# Editing a nanobody against a nucleotidyltransferase domain

The target is a polymerase beta nucleotidyltransferase domain-containing protein from Hyphomicrobiales, possibly represented here by just one domain.

Target sequence: MQALFETEERRFADILAAVKECASLFGDKVVAAWIFGSVARGEDNATSDLDVALIADAPDIETIQNESIDFLTAKGEELSFSPSISTLSIADLKRLRQSDDPLWQAFLNEGLVVFGLRPESITM

The site is mostly helical. One stretch presents the target's polar N66, acidic E67, D70 and E78, and nonpolar F71 and A74, with L25 and F26 on a neighbouring helix.

Starting nanobody: QLQLVESGGGLVQAGGSLRLSCTASGSTGNMGWFRQGPGKEREFVAVILSLAGATYYVDSVKGRFTISRDNAKNTLYLQMNSLKSEDTAVYYCAARASPSSRKYYWGKGTRVTVSS

Modelled complex:
């Protein structure tokens, strides 16, 4: 029993490290990475996705999305998670804040900051 | 439409080495290798990221396999050392047509058999 709980804690720590590693691949182009959704709320089950937000420069958005999908999908096969990645520009994030979008509320209220800045720090 | 042609597969004794090649018909985004063993699902082996330049491997091949690419030749390589019987599979090359392309294109595969 003790070893099983420690194994799951280690797997989750490895998942957080994988997301941080993913974000750091892009140098200054990615300014934040957050986990949100059911995993962040502790409400996840065996079929839940790992919801990840990456905040990046607008010109590189689709490339960063592709690189992150490919990296985290490979990690998910090892660590038993299915990534769901949303790569947003700073402008996208400001629009979500301005409209009080439910996604903005999820970032603000439940987001686990894995890399970089908090949501309110970016939206100047 | 991007076309990918693998080569370099064959029969090798355990402990041996092979180098796989994959030539793309043009420049690409991310490129990677996947494999499908007898009676198994296709599984990830290695990827080389086009923007970040980083490489990533499934744990079972780390330290034994090396992915690399030659952009001048539009060619991806997989150097496979210390081969084991469990490495027996059809190896597939995969590539995005550009850094921003959502679609992966696949080669037809090259067979690797590792005998004891």

Numbering runs sequentially along each chain and follows no antibody scheme. All structures and outcomes here are computed predictions, with nothing measured in a lab.

At the start, the binder's N30, R96 and Y104 gather around target D70, while its residues 99 to 101 make backbone hydrogen bonds to target N66. Binder residues 50 to 52 meet target E67, and binder Y56 lies against target F71. Each mutant is made from, and compared with, the best design so far, called the current lead.

## The surface from target F26 to A74

The first mutant carries Y56L, and the modelled interface improves greatly. The binder's tyrosine rests on target F71, whereas leucine touches both F71 and A74. Binder L49 also comes against F71, and binder N30 gains a hydrogen bond to target E67. Binder F44 loses a backbone hydrogen bond to target E77, but binder K62 no longer sits near the like charge of target K75. A compact, nonpolar side chain probably fits this hydrophobic patch better and lets its neighbours settle. This mutant becomes the current lead.

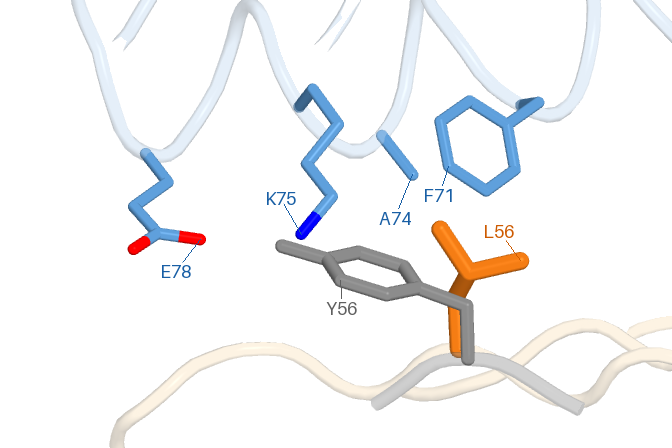
Y56L beside target F71, A74, K75 and E78, with the old side chain in gray, the new one in orange and target residues in blue. The close-ups each come from a single predicted structure, whose polar contacts are dashed; only those that persist from model to model count as bonds in the text.

Next, V47I and L51F together are predicted to improve binding. Binder V47 has no steady contact with the target, but the longer isoleucine reaches target D70. Phenylalanine at 51 keeps leucine's contacts with target F26, T63 and E67, including the backbone hydrogen bond to E67, and adds K29. Binder S50 gives up a hydrogen bond to E67, and binder P99 leaves T63. Both larger side chains plausibly fill spare room, though neither can be credited alone. Both edits are carried forward.

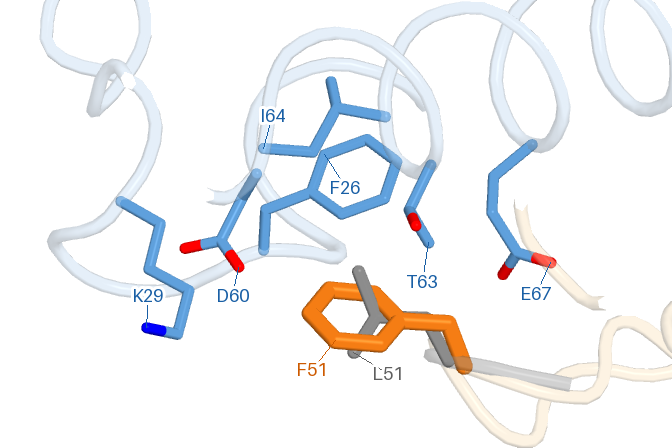
L51F among target F26, K29, D60, T63 and E67.

## Target D70 and the L25–F26 patch

With R96K, the modelled interface deteriorates sharply. Lysine makes the same kinds of contact as the binder's arginine: it lies against target N66, hydrogen-bonds to it and forms a salt bridge with target D70. Elsewhere, binder N30 trades its hydrogen bond to target E67 for simple contact, binder S100 loses its backbone bond to N66, and binder A52 leaves target L25, although binder L56 picks up target A74. The contacts at 96 do not explain so large a loss, but arginine's broad, flat tip may hold its surroundings in a better arrangement. The current lead keeps R96.

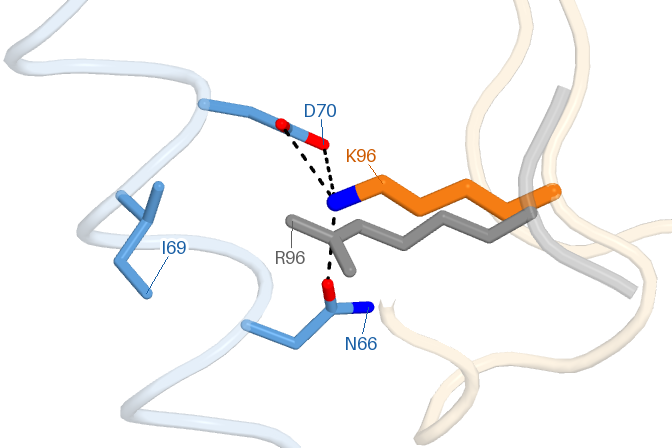
R96K next to target N66, I69 and D70.

The pair A52I and A54V is expected to help. Binder A52 touches target L25, while isoleucine spans both L25 and F26 and retains the backbone hydrogen bond to target E67. At 54, alanine only grazes L25, and valine sits against it. Binder L56 regains steady contact with target A74, and binder S50 loses its backbone bond to E67. The branched side chains probably cover this nonpolar patch more fully than alanines can. Their separate shares are unknown, and both join the current lead.

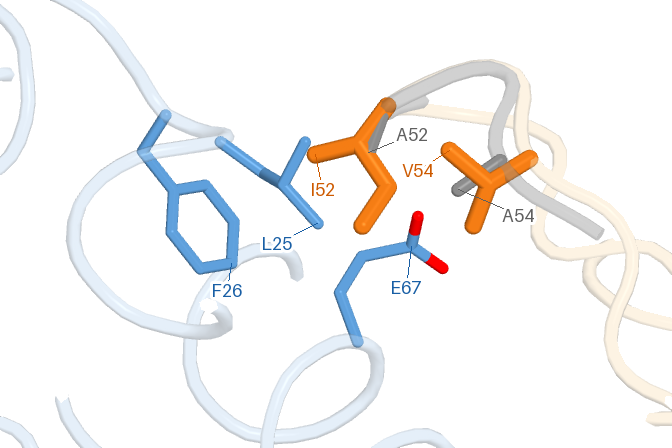
A52I and A54V with target L25, F26 and E67.

Combining F51K with R96G is predicted to impair binding severely. In the current lead, binder F51 lies among target F26, K29, D60, T63 and E67, and binder R96 links to target N66 and D70. The mutant cannot be placed reliably on the target, so its contacts are unknown. Losing an aromatic surface and a salt bridge at once is a plausible cause, and neither edit is kept.

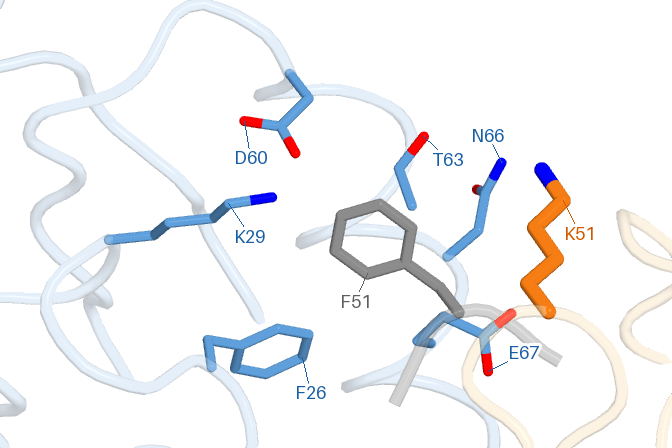
F51K with target F26, K29, D60, T63, N66 and E67.

I52N with R96L is expected to hurt badly. Asparagine puts a polar amide where the binder's isoleucine covers target L25 and F26, and leucine cannot reproduce arginine's bonds to target N66 and D70. No dependable binding arrangement emerges, so either edit or both could be responsible. The current lead is unchanged.

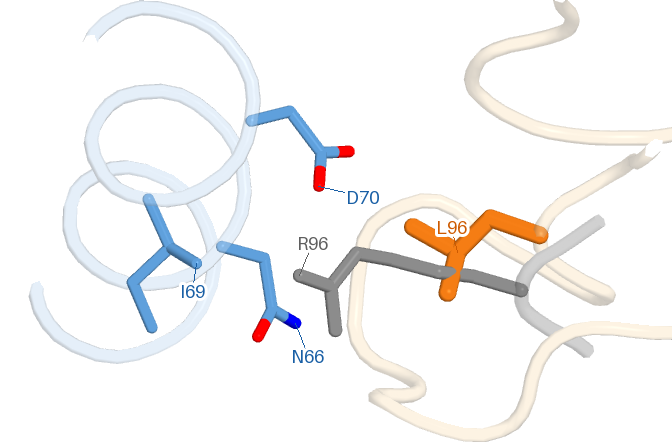
R96L near target N66, I69 and D70.

Under L49N and R96T, the modelled interface deteriorates greatly. Binder L49 had supplied a hydrophobic partner for target F71, a role that suits asparagine poorly. Threonine at 96 can form hydrogen bonds, but it is short and has no charge to pair with target D70. These are chemical inferences only, because the mutant's position on the target is uncertain. Both edits are dropped.

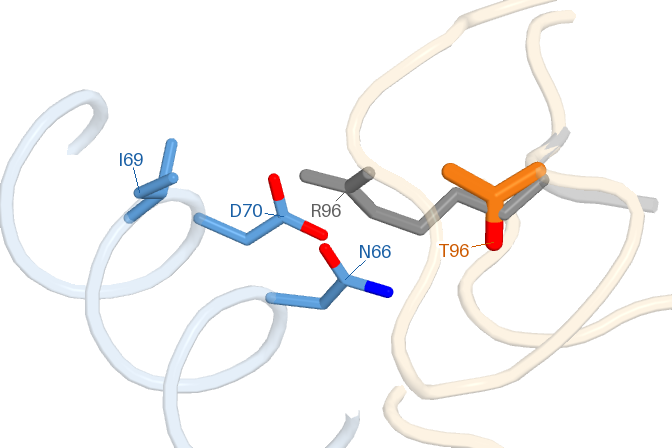
R96T, laid onto the current lead's pose, with target N66, I69 and D70.

## Around target E67

The single edit N30H is predicted to impair binding strongly. The binder's asparagine hydrogen-bonds to both target E67 and D70. Histidine presses against target N66, E67 and D70 but keeps only the bond to D70. Binder S50 recovers its backbone bond to E67, while binder L56 loses target A74. The small amide seems to fit between the acids in a way the ring cannot, so touching more residues need not be an advantage. N30 stays.

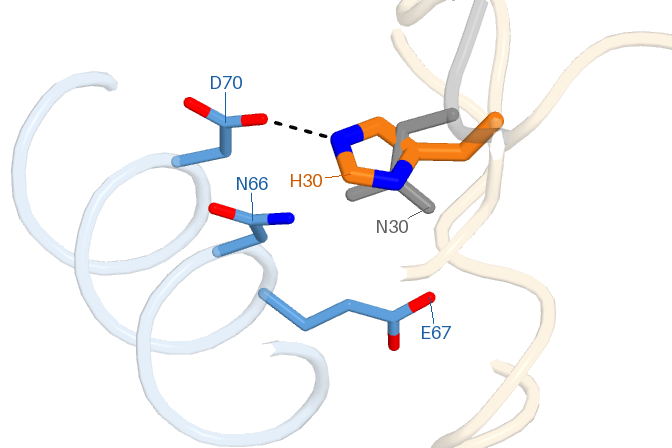
N30H beside target N66, E67 and D70.

A mutant bearing N30K and F51K is expected to hurt binding greatly. Lysines might look well suited to an acidic site, yet they replace the binder's amide bonded to target E67 and D70 and its ring against target F26. The prediction settles on no trustworthy complex. Positive charge apparently cannot make up for the lost fit, and the pair is discarded.

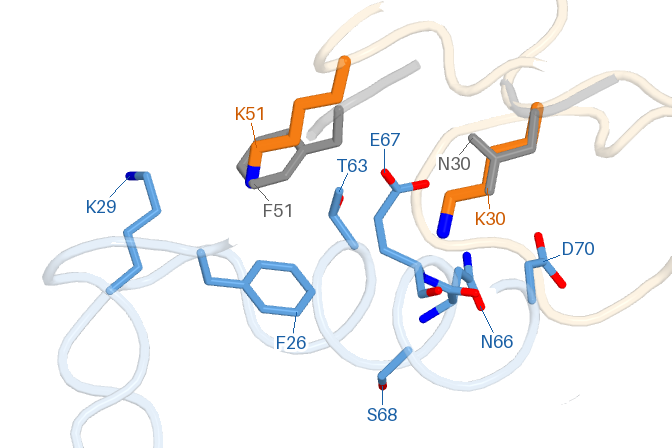
F51K and N30K, laid onto the current lead's pose, with target residues including F26, K29, E67 and D70.

When I52W is made alone, the modelled interface deteriorates steeply. The binder's isoleucine contacts target L25 and F26 and makes a backbone hydrogen bond to target E67. Tryptophan retains only F26. Its bulky rings probably displace the loop, which would explain how a side-chain edit costs a backbone bond. The current lead retains I52.

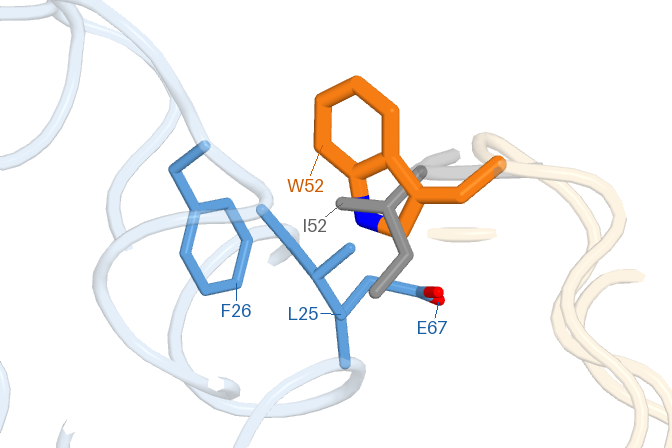
I52W against target L25, F26 and E67.

## The flanks at target E62 and F71

L56Y together with S100R is predicted to impair binding by a wide margin. The restored tyrosine leaves target F71, lies against A74 and K75, and hydrogen-bonds to K75 and E78. Arginine at 100 keeps serine's backbone bond to target N66 and adds a salt bridge to target E62, while binder F44 regains its backbone bond to target E77. These added polar contacts do not rescue the mutant. Weaker coverage of F71 may matter more, in keeping with the earlier preference for leucine, but S100R could share the blame. Neither is adopted.

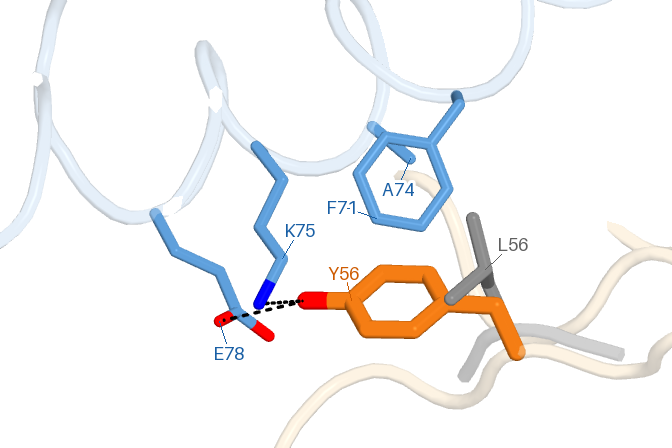
L56Y with target F71, A74, K75 and E78.

L49Y and F51W are together expected to hurt severely. Both enlarge binder side chains that already meet the target, L49 at target F71 and F51 among target F26, K29 and their neighbours. Crowding is a reasonable guess, but the complex is too uncertain to show new contacts. The current lead stands.

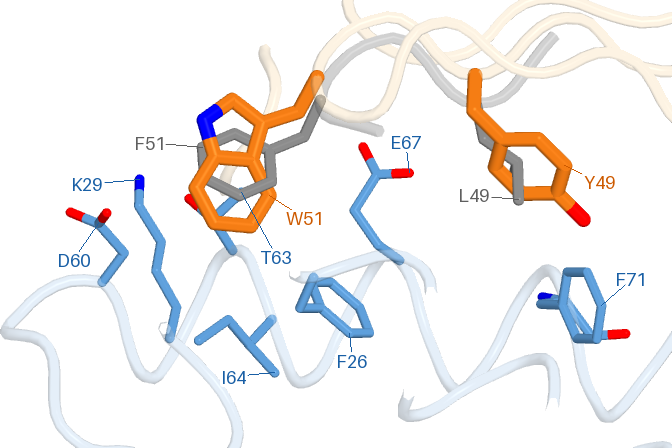
F51W and L49Y with target residues including F26, K29, T63, E67 and F71.

With I52Y and S100D, the modelled interface deteriorates heavily. Tyrosine at 52 merely brushes target L25, losing isoleucine's contact with F26 and its backbone bond to E67. Aspartate at 100 gives up the backbone bond to target N66 and sits against target E62, another acid. Binder F51 also loses target K29. The result echoes the poor fit of tryptophan at 52, although charge repulsion at 100 may contribute. Both edits are left behind.

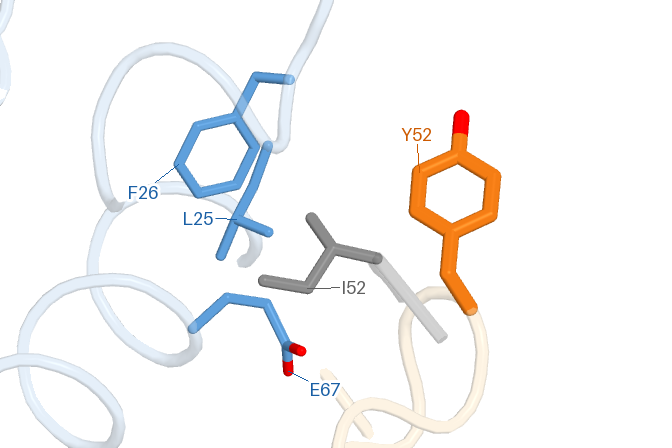
I52Y near target L25, F26 and E67.

## Target K29, D60 and the polar centre

F51R paired with Y104A is predicted to impair binding. Arginine at 51 keeps the contact and backbone bond with target E67 but loses F26, K29, D60 and T63. Binder Y104 had touched and hydrogen-bonded to target D70, whereas alanine makes no steady contact. Binder R96 and S100 also lose hydrogen bonds to target N66, though binder N30 gains one to its backbone. Removing either ring could account for the decline, and the mutant is set aside.

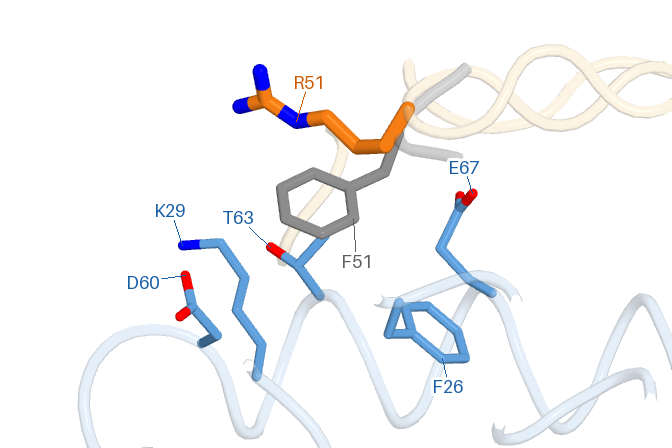
F51R among target F26, K29, D60, T63 and E67.

On its own, R96Y is expected to hurt greatly. Tyrosine is large and can donate a hydrogen bond, but it cannot replace the binder's salt bridge to target D70, and the mutant finds no reliable placement. Since lysine also fares poorly, position 96 appears to need arginine's particular shape and bonding pattern as well as a positive charge. R96 remains.

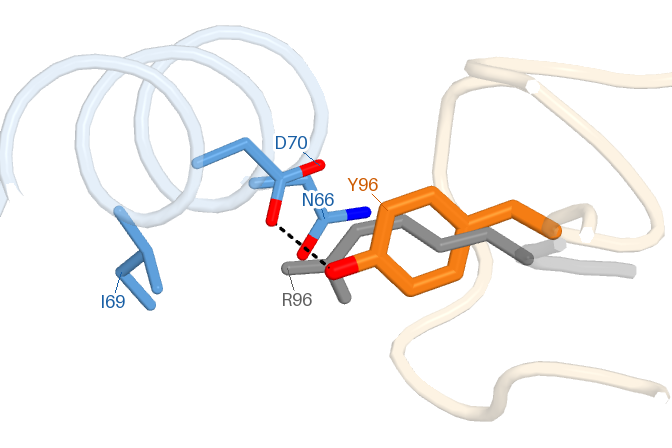
R96Y beside target N66, I69 and D70.

F51Y with S100N leaves predicted binding about the same. The binder's tyrosine preserves the ring's contacts with target F26, K29, T63 and E67 and forms hydrogen bonds to K29 and D60. Asparagine at 100 loses serine's backbone bond to target N66 and only skims E62, T63 and N66. The edits may each be neutral, or a gain may cancel a loss. The current lead is not replaced.

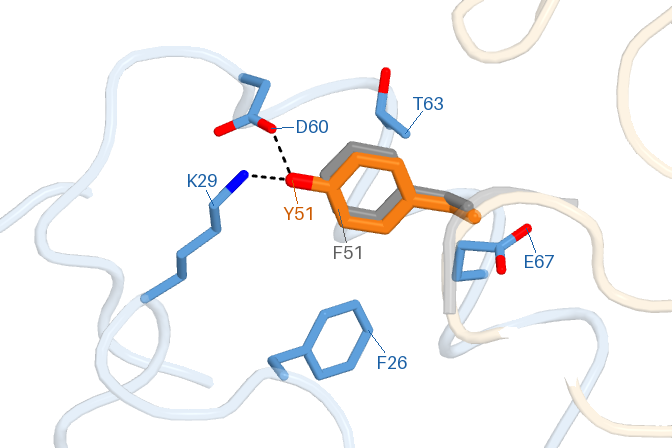
F51Y with target F26, K29, D60, T63 and E67.

## The whole interface

The best design carries V47I, L51F, A52I, A54V and Y56L. Its interface is modelled with confidence, and its predicted binding is far better than that of the starting nanobody.

Final sequence: QLQLVESGGGLVQAGGSLRLSCTASGSTGNMGWFRQGPGKEREFVAIILSFIGVTLYVDSVKGRFTISRDNAKNTLYLQMNSLKSEDTAVYYCAARASPSSRKYYWGKGTRVTVSS

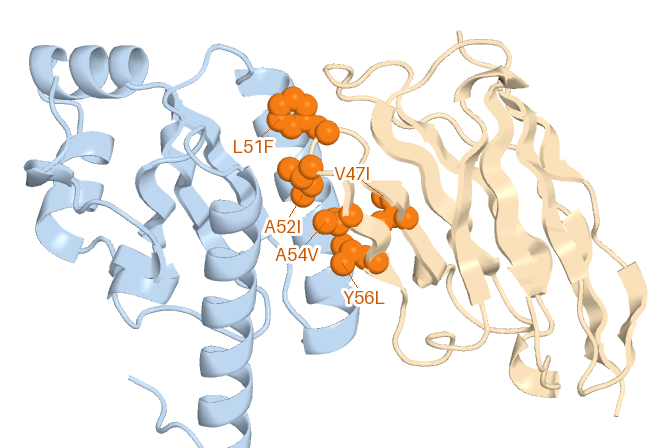
The final complex, with the target in pale blue, the binder in pale orange and side chains that differ from the start as orange spheres.

The predictions favor a precise polar centre with well-fitted hydrophobic side chains beside it. At the centre, they favor the binder's arginine at 96 for target N66 and D70, and asparagine at 30 for target E67 and D70. Even R96K and N30H are costly. Binder Y104 and the backbone of residues 99 to 101 complete this network, although no mutant isolates their roles.

Alongside it, the predictions favor leucine at binder position 56 over target F71 and A74, and branched nonpolar residues at 52 and 54 over the target's L25–F26 patch. Binder position 51 suits phenylalanine, with tyrosine apparently tolerated. Binder I47 and L49 add contact with target D70 and F71, respectively. The evidence at 47, 49, 51 and 54 comes only from paired edits.

The predictions argue against replacing binder R96, putting large aromatic rings at 52, or trading hydrophobic fit for extra charges and hydrogen bonds, even on a site this acidic.